# Design review: a minibinder for a Planctomycetota VapC family toxin

The target was a type II toxin-antitoxin system VapC family toxin from Planctomycetota.

Target sequence: MTPAFVLDSSVTMAWCFGDEFTPATAKLQDQLIDAAAIVPPHWPLEVINVLRTAEKRRRISVADSQLFVQSLRASAIQIDDGFSNQAFDHCFALCRAHGLTSYDAAYLELALRQQLPLASLDDDLRRVAKQLGVKVLGK

Starting binder sequence: DENMKYFFLKLTDDDGDIYYINFVVQDKDNNGKWTVAWTNIVAEKKDGADVKLDLDIDVDVVDGKFKLDVEIKVFDKDGNYIKTVTATVLK

Predicted starting complex, target first:
Amino acid sequence: MTPAFVLDSSVTMAWCFGDEFTPATAKLQDQLIDAAAIVPPHWPLEVINVLRTAEKRRRISVADSQLFVQSLRASAIQIDDGFSNQAFDHCFALCRAHGLTSYDAAYLELALRQQLPLASLDDDLRRVAKQLGVKVLGK
Amino acid sequence: DENMKYFFLKLTDDDGDIYYINFVVQDKDNNGKWTVAWTNIVAEKKDGADVKLDLDIDVDVVDGKFKLDVEIKVFDKDGNYIKTVTATVLK
């Protein structure tokens, strides 16, 4: 299945929490029925971090976190395996040029390399993506 | 005890309005009786209007599948009743 967009953790977590569930993020969840999303290799660690923080703050139960993780595993989400020396250099350049964290730069680098839209709710990442000609989704 | 299931539904009514619903059902006592633990719903009106929604989901198991009877009452931003949307979904 060919990926249709790069999936940021912000959009991923919008599917978990009702106050972030909007028509725009729900449409992206609907697209995973017929299409795939692609993510950088650190995406699973970001999802874990957000869920653990939410559990500690009692925003979500451990049982509900488990169900959400199982739903993500059943979804058409592909982990990028193409991180190369060139991808390393491009991520580093994006960090310097735009003040991005390495984690945000990895999403943007993947979108540029794969020529795919970027689904993100992060206003700074969305702004930089637009400046570089990357279509942004989720809002 | 561990019998919980997550659902995501997309429903379109006769007016072309779209409803996205995610919810969890549970068999809390592990006795075959399933109930809704929580729900979220958003609407995308064809005309773009903001609405208030009242969601009710009845869950049952029929022939090994979940039978989900969905009822959505739609109100305008001032609280005036607009319509009721119903659907039955088998999963």
């Amino acid at each position: 299945m060919t990926p249709a967009f790069v999936l940021d953790s912000s959009v991923t977590m919008a599917w978990c929490f009702g106050d972030e569930f909007t028509p725009a993020t729900a449409k992206l969840q609907d697209q995973l029925i017929d299409a795939a999303a692609i993510v950088p290799p650190h995406w699973p660690l970001e999802v874990i971090n957000v869920l653990r923080t939410a559990e500690k703050r009692r925003r979500i139960s451990v049982a509900d976190s488990q169900l959400f993780v199982q739903s993500l595993r059943a979804s058409a989400i592909q982990i990028d395996d193409g991180f190369s020396n060139q991808a390393f250099d491009h991520c580093f350049a994006l960090c310097r040029a735009h003040g991005l964290t390495s984690y945000d730069a990895a999403y943007l680098e993947l979108a540029l390399r794969q020529q795919l839209p970027l689904a993100s709710l992060d206003d700074d990442l969305r702004r930089v993506a637009k400046q570089l000609g990357v279509k942004v989704l989720g809002k | 005890d561990e019998n919980m299931k997550y659902f995501f539904l997309k429903l379109t009514d006769d007016d072309g309005d779209i409803y996205y619903i995610n919810f969890v059902v549970q068999d809390k006592d592990n006795n075959g009786k399933w109930t809704v633990a929580w729900t979220n719903i958003v609407a995308e009106k064809k005309d773009g209007a903001d609405v208030k929604l009242d969601l009710d989901i009845d869950v049952d198991v029929v022939d090994g599948k979940f039978k989900l009877d969905v009822e959505i009452k739609v109100f305008d931003k001032d609280g005036n009743y607009i319509k009721t949307v119903t659907a039955t979904v088998l999963k």

All structures, and all judgments of whether a mutation strengthened, weakened or preserved binding, were computed rather than measured.

## 1. p.Tyr20Ala and p.Glu44Leu

The predicted affinity conferred by p.Tyr20Ala with p.Glu44Leu trailed that of the parent sequence, here the starting design. Binder Tyr20, on strand 2, had rested against target Phe21, Ala26 and Lys27, while Glu44, on strand 4, formed a salt bridge with that lysine. The mutant could not be placed reliably, but removing both a ring and a complementary charge plausibly weakened this patch.

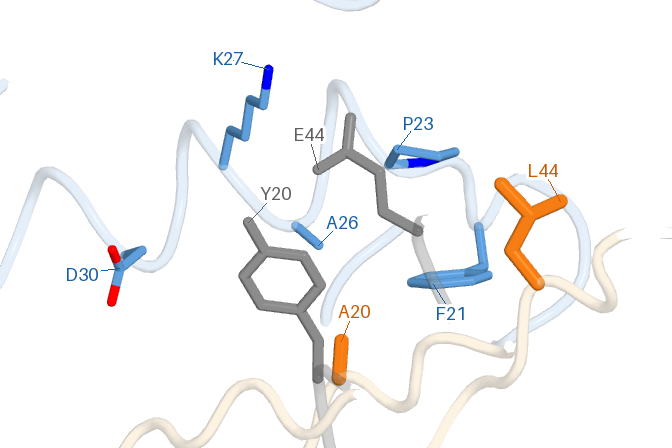
Binder mutations p.Tyr20Ala and p.Glu44Leu, with old side chains in gray, new ones in orange and target residues, including Phe21, Ala26 and Lys27, in blue. Here and below, any dashes link polar atoms that lie close in one sampled model; only those that persist from model to model count as bonds in the text.

## 2. p.Asn40Gly and p.Ala43Ile

The p.Asn40Gly and p.Ala43Ile mutant was predicted to bind the target less well. On binder strand 4, Asn40 had lain against target Phe21, and Ala43 only grazed target Pro23. No dependable pose emerged. Glycine removes the side chain and tends to destabilize strands, so either effect may have contributed.

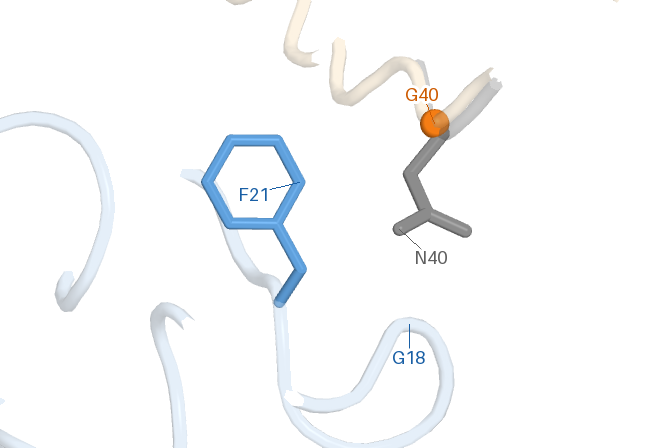
Binder mutation p.Asn40Gly near target Gly18 and Phe21, with the two designs superimposed.

## 3. p.Trp38Met and p.Leu90Ile

Pairing p.Trp38Met with p.Leu90Ile gave a far better predicted binder. In a binder loop, Trp38 had donated a hydrogen bond to target Asp64; Met38 instead settled against Asp64 and Leu67. Binder Asn40 also gained hydrogen bonds to the backbone of target Cys16 and Gly18, suggesting that the slimmer, flexible methionine let the binder seat more closely. Position 90, on strand 7, made no lasting target contact with either residue, though an indirect contribution remained possible. Both mutations were carried into the new parent sequence.

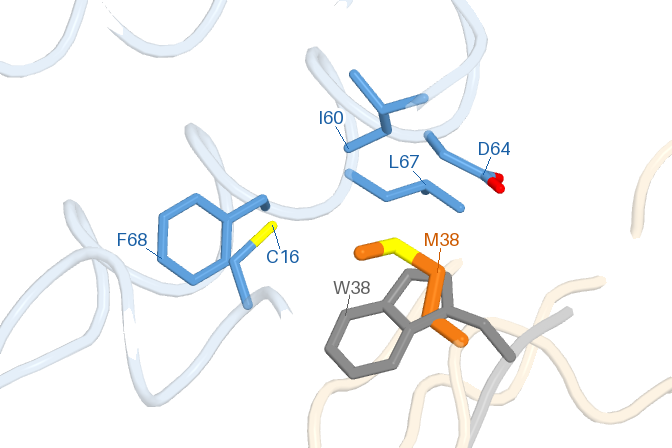
Binder mutation p.Trp38Met near target Cys16, Asp64 and Leu67, with the two designs superimposed.

## 4. p.Tyr20Trp and p.Asn40Thr

Given p.Tyr20Trp and p.Asn40Thr, modelled binding dropped sharply. The larger ring at binder position 20 reached target Asp30 but left Pro23. Binder Asn40 had hydrogen-bonded to the backbone of target Trp15, Cys16 and Gly18, whereas Thr40 merely touched Phe21. Binder Asn22 also lost its bond to Trp15 and its contact with Phe21. Although binder Met38 picked up target Ile60, the short, branched threonine apparently could not replace the amide as an anchor.

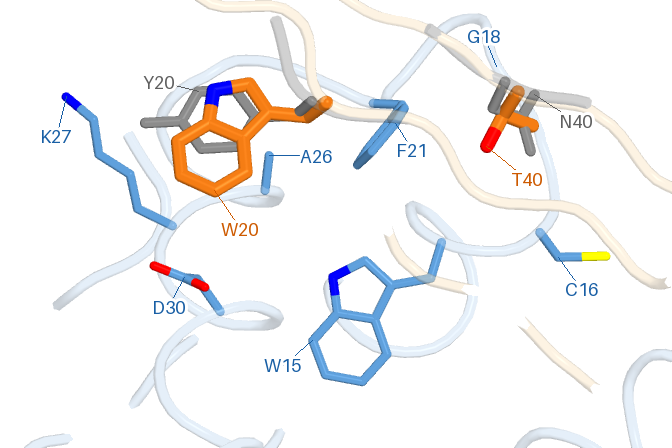
Binder mutations p.Tyr20Trp and p.Asn40Thr beside target Trp15, Cys16, Gly18, Phe21 and Asp30.

## 5. p.Asn40Asp and p.Ala43Ile

The mutant carrying p.Asn40Asp and p.Ala43Ile was, by prediction, a much poorer binder than the parent sequence. Binder Asp40 stayed against target Gly18 and Phe21 but made none of the backbone hydrogen bonds. Aspartate resembles asparagine in shape yet cannot donate to a carbonyl, which probably mattered here. Binder Ile43 still only brushed target Pro23. Elsewhere, binder Tyr20 exchanged target Phe21 and Pro23 for Asp30, and binder Met4 lost target Gln70.

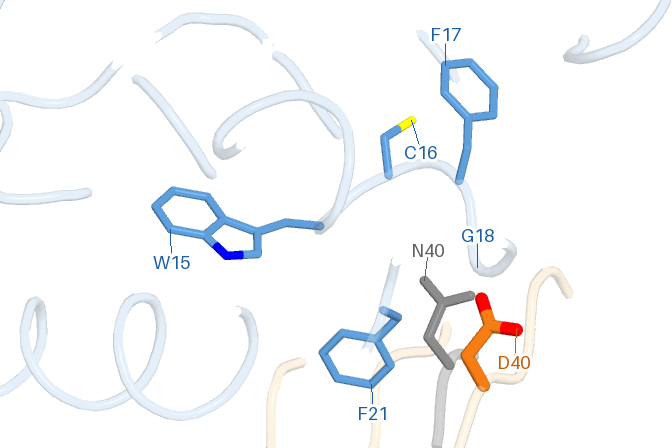
Binder mutation p.Asn40Asp beside target Trp15, Cys16, Gly18 and Phe21.

## 6. p.Gln26Tyr and p.Glu44Leu

Following p.Gln26Tyr and p.Glu44Leu, the target was expected to be bound far less well than by the parent sequence. On binder strand 2, Tyr26 made fuller contact with target Leu67 than glutamine had. Binder Leu44 kept the contact with target Pro23 but could not pair with Lys27. The lost salt bridge was the likelier cause, although the tyrosine was not tested separately.

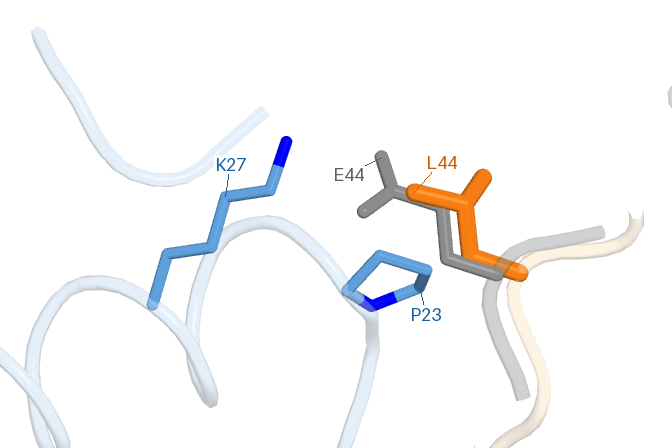
Binder mutation p.Glu44Leu next to target Pro23 and Lys27.

## 7. p.Lys10His and p.Asn40Lys

The computed affinity conferred by p.Lys10His with p.Asn40Lys fell far short of the parent's. Lys10, on binder strand 1, had formed a salt bridge with target Asp30, which the shorter, mostly neutral histidine scarcely reached. Binder Lys40 lay along target Cys16, Phe17, Gly18 and Phe21 but kept a backbone hydrogen bond only to Cys16. Binder Asn22 lost its bond to target Trp15 too. Broader contact seemed a poor substitute for these polar pairings.

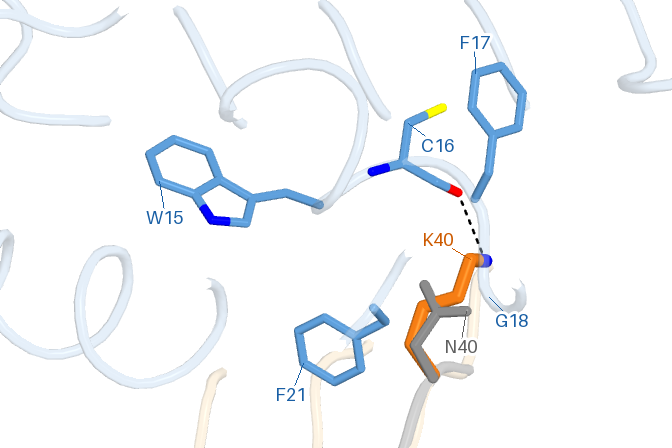
Binder mutation p.Asn40Lys among target Trp15, Cys16, Phe17, Gly18 and Phe21.

## 8. p.Phe8Met and p.Asn40Ala

The p.Phe8Met and p.Asn40Ala mutant was predicted to bind much more weakly. Phe8, on binder strand 1, had covered Ala26, Gln29 and Asp30 on a target helix. Methionine lacks that flat face, and alanine cannot make the side-chain hydrogen bonds of binder Asn40. The mutant's placement was too uncertain to show which loss mattered more.

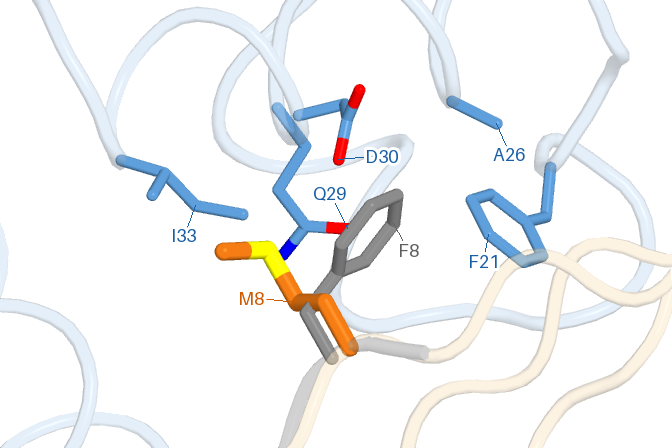
Binder mutation p.Phe8Met facing target Ala26, Gln29 and Asp30.

## 9. p.Met4Phe and p.Met38Trp

Combining p.Met4Phe with p.Met38Trp made a far weaker predicted binder. On binder strand 1, Phe4 touched target Leu67 and Gln70, just as methionine had. The restored binder Trp38 met target Cys16, Asp64 and Phe68 but gave up Leu67. Together with mutant 3, this suggested that methionine fitted the site better than a rigid indole, though a cost from Phe4 could not be excluded.

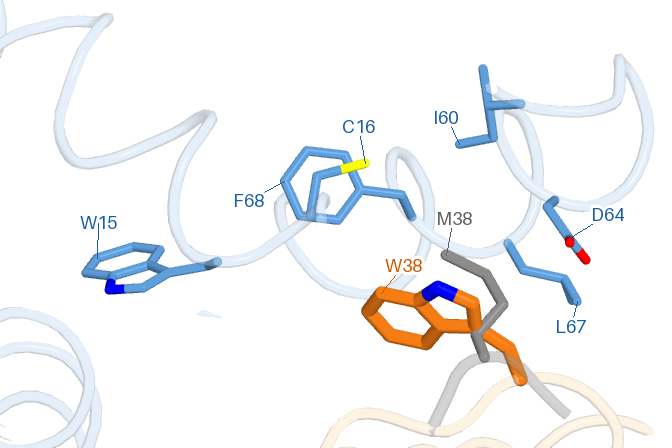
Binder mutation p.Met38Trp among target Cys16, Asp64, Leu67 and Phe68.

## 10. p.Tyr6Phe and p.Asn31Asp

With p.Tyr6Phe and p.Asn31Asp, predicted binding rose. On binder strand 1, Phe6 kept the ring against target Ser71 but gave up the tyrosine's hydrogen bond to target Gln29. Binder Asn22 came into closer contact with Gln29, so removing the hydroxyl may have made room for another partner. Position 31, in a binder loop, had no persistent target contact before or after, and its share of the gain was unresolved. Both mutations entered the parent sequence.

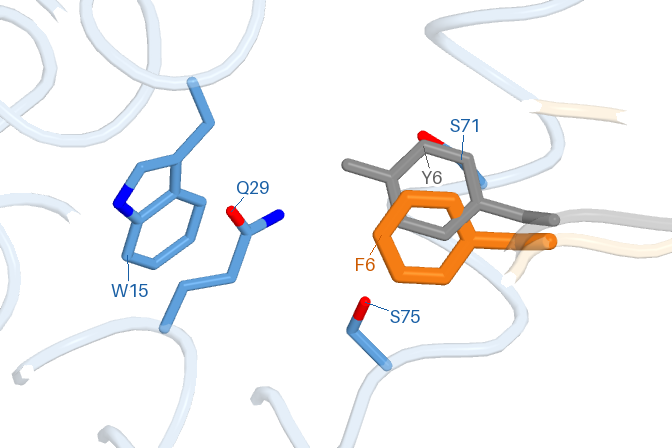
Binder mutation p.Tyr6Phe near target Gln29 and Ser71.

## 11. p.Asp1Ser and p.Asn22Asp

The mutant with p.Asp1Ser and p.Asn22Asp was modelled as a much worse binder than the parent sequence. The binder's first residue lost only a glancing contact with target Gln70. On strand 2, Asp22 still touched target Phe21 and hydrogen-bonded to Gln29, but lost the bond to the Trp15 backbone. As at binder position 40, the site appeared to need a donor that a carboxylate could not supply.

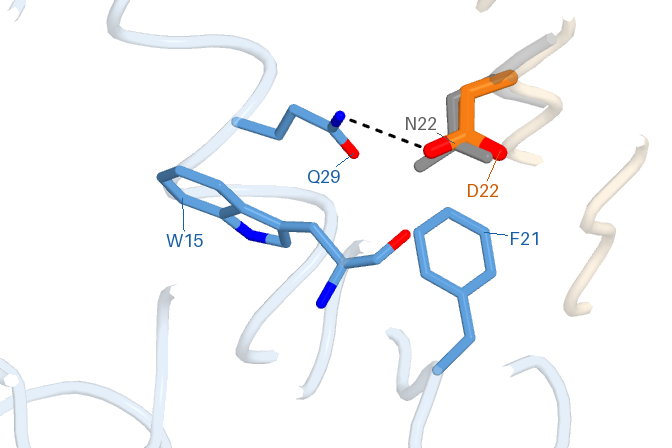
Binder mutation p.Asn22Asp beside target Trp15, Phe21 and Gln29.

## 12. p.Phe6Gln and p.Val42Ala

After p.Phe6Gln and p.Val42Ala, the target was expected to be held less tightly than by the parent sequence. Binder Gln6 stayed against target Ser71 and added a hydrogen bond to Ser75. On strand 4, Ala42 kept valine's target neighbours, Phe21, Thr22 and Pro23, while binder Asn40 lost its bond to target Cys16. That loss and the reduced nonpolar bulk may have outweighed the new bond.

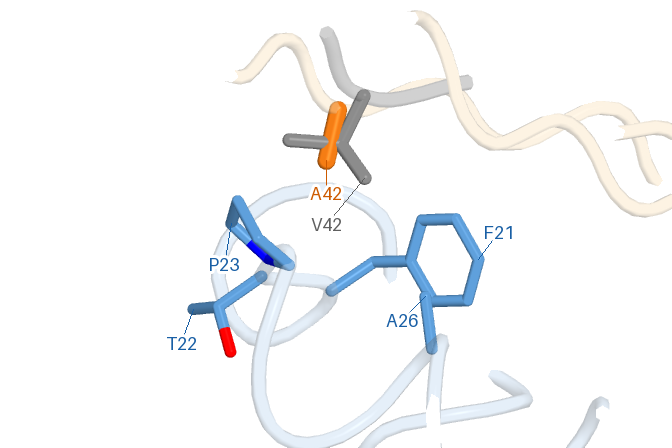
Binder mutation p.Val42Ala against target Phe21, Thr22 and Pro23.

## 13. p.Met4Gln and p.Phe6His

The affinity predicted for p.Met4Gln with p.Phe6His lagged far behind the parent's. Binder Met4 and Phe6 had presented nonpolar surfaces to the target helix bearing Leu67, Gln70 and Ser71. Polar replacements would cost more to strip of water, but without a trustworthy pose this remained conjecture.

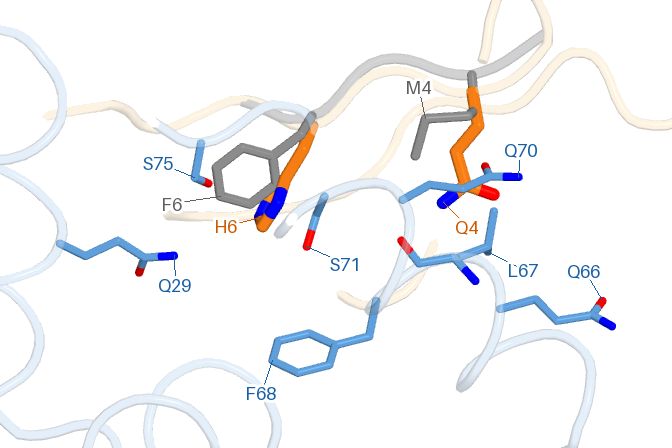
Binder mutations p.Phe6His and p.Met4Gln near target Leu67, Gln70 and Ser71, with the two designs superimposed.

## 14. p.Met4Asp and p.Val42Ser

The p.Met4Asp and p.Val42Ser mutant bound less well in the prediction. Binder Asp4 lost target Gln70 and put a charge beside the hydrophobic Leu67. Binder Ser42 gained a hydrogen bond to the backbone of target Phe21 and still touched Phe21 and Thr22, but no longer reached Pro23. Binder Asn22 also loosened its contact with target Gln29. Again, an added hydrogen bond did not seem to repay lost nonpolar contact.

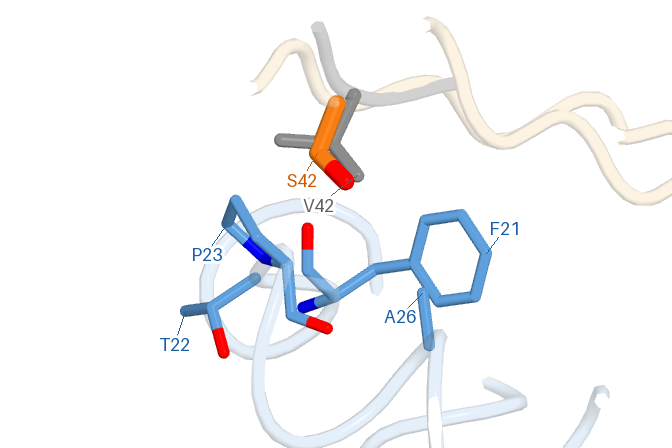
Binder mutation p.Val42Ser next to target Phe21, Thr22 and Pro23.

## 15. p.Val42His and p.Glu44Arg

Together, p.Val42His and p.Glu44Arg yielded a far poorer predicted binder. Histidine brought a larger, polar ring to the spot where binder Val42 had fitted against target Phe21, Thr22 and Pro23. Arginine reversed the charge that had paired with target Lys27. Crowding and repulsion were both plausible, but the model offered no reliable arrangement in which to check them.

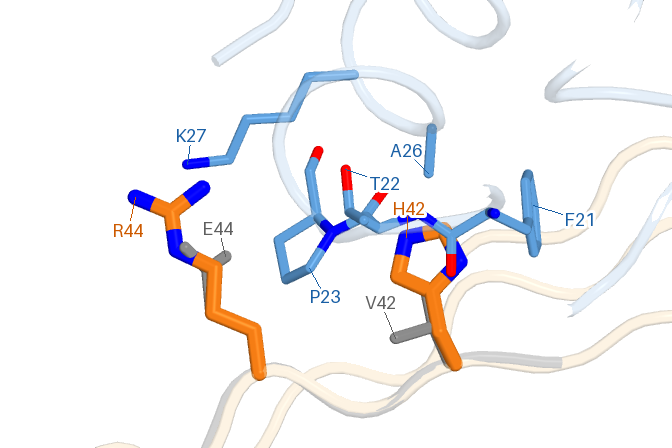
Binder mutations p.Val42His and p.Glu44Arg near target Phe21, Pro23 and Lys27, with the two designs superimposed.

## 16. p.Phe6Gln and p.Met38Lys

Given p.Phe6Gln and p.Met38Lys, computed binding fell steeply. Binder Gln6 touched target Ser71, this time without bonding to Ser75. Binder Lys38 hydrogen-bonded to the backbone of target Cys16 and lay against Cys16 and Asp64, but formed no salt bridge and left Leu67. Binder Asn40 gained contact with target Gly18. Lysine is flexible like methionine, so position 38 may also have required nonpolar character, though Gln6 could have shared the cost.

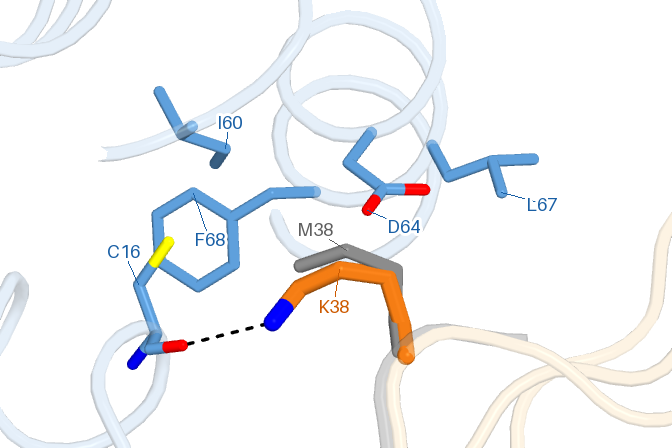
Binder mutation p.Met38Lys among target Cys16, Asp64 and Leu67.

## 17. p.Leu11Ile and p.Met38Trp

The mutant bearing p.Leu11Ile and p.Met38Trp was predicted to be a much weaker binder than the parent sequence. Leu11, on binder strand 1, had no stable target contact, whereas Met38 had lain against target Asp64 and Leu67. The mutant's pose was unresolved. Its outcome echoed mutant 9, making tryptophan the likelier culprit, although isoleucine might have disturbed the binder itself.

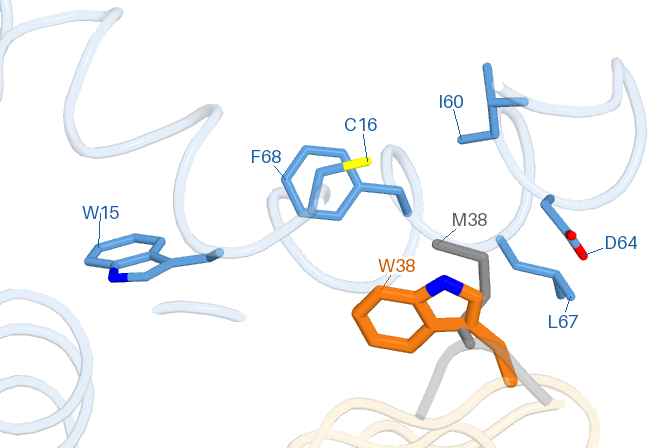
Binder mutation p.Met38Trp near target Cys16, Ile60, Asp64, Leu67 and Phe68.

## 18. p.Asp1Asn and p.Val24Lys

Following p.Asp1Asn and p.Val24Lys, the target was expected to be bound far more weakly than by the parent sequence. Binder residue 1 still just skimmed target Gln70. On strand 2, Lys24 kept valine's contact with target Leu67 and added a salt bridge to Asp64, while binder Phe8 gained target Phe21. However, packing was lost between binder Met4 and target Gln70, binder Asn22 and target Gln29, and binder Gln26 and target Leu67. Accommodating the long, charged side chain may have disturbed the surrounding fit.

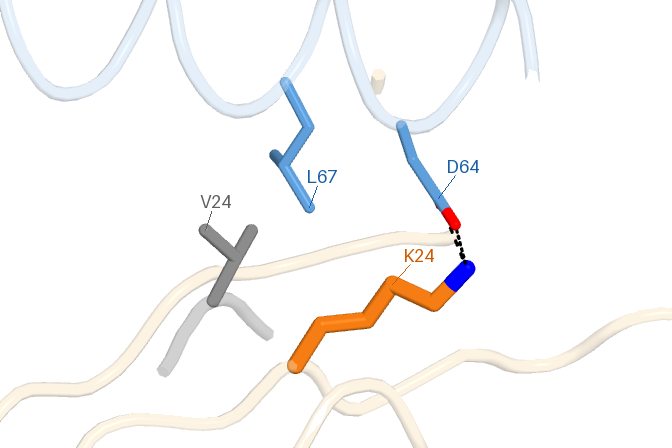
Binder mutation p.Val24Lys beside target Asp64 and Leu67.

## The resulting design

Mutant 10 was the best overall, carrying p.Tyr6Phe, p.Asn31Asp, p.Trp38Met and p.Leu90Ile. It was predicted to bind far better than the starting design, and its interface was modelled with confidence.

Final binder sequence: DENMKFFFLKLTDDDGDIYYINFVVQDKDNDGKWTVAMTNIVAEKKDGADVKLDLDIDVDVVDGKFKLDVEIKVFDKDGNYIKTVTATVIK

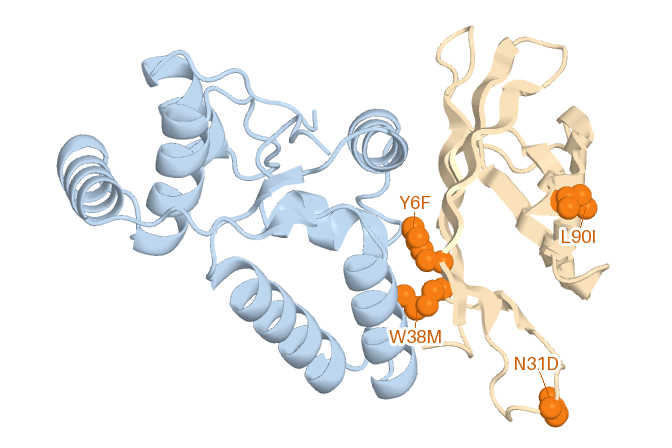
The final complex, with the target in pale blue, the binder in pale orange and side chains that differ from the start as orange spheres.

## What the predictions favored

Because mutations came in pairs, preferences at single positions were inferences. At the centre, the predictions favored asparagine at binder positions 22 and 40, bonding to the target backbone at Trp15, Cys16 and Gly18. Every mutant that replaced either amide fared worse, even with the similarly shaped aspartate.

Around target Leu67 and Ser71, they favored nonpolar side chains: flexible methionine at binder positions 38 and 4, compact valine at 24 and phenylalanine at 6. On the other side, the preferred design laid binder Phe8 and Tyr20 along the target helix around Ala26, fitted Val42 against target Phe21 to Pro23, and paired Glu44 with target Lys27. Binder Lys10 was also worth retaining, although its salt bridge to target Asp30 was not among the final model's contacts.

The predictions argued against tryptophan or lysine at binder position 38, losing the negative charge at 44, and polar replacements at 4, 6, 24 or 42. A new hydrogen bond or salt bridge was not enough when existing packing or backbone bonds were lost alongside it.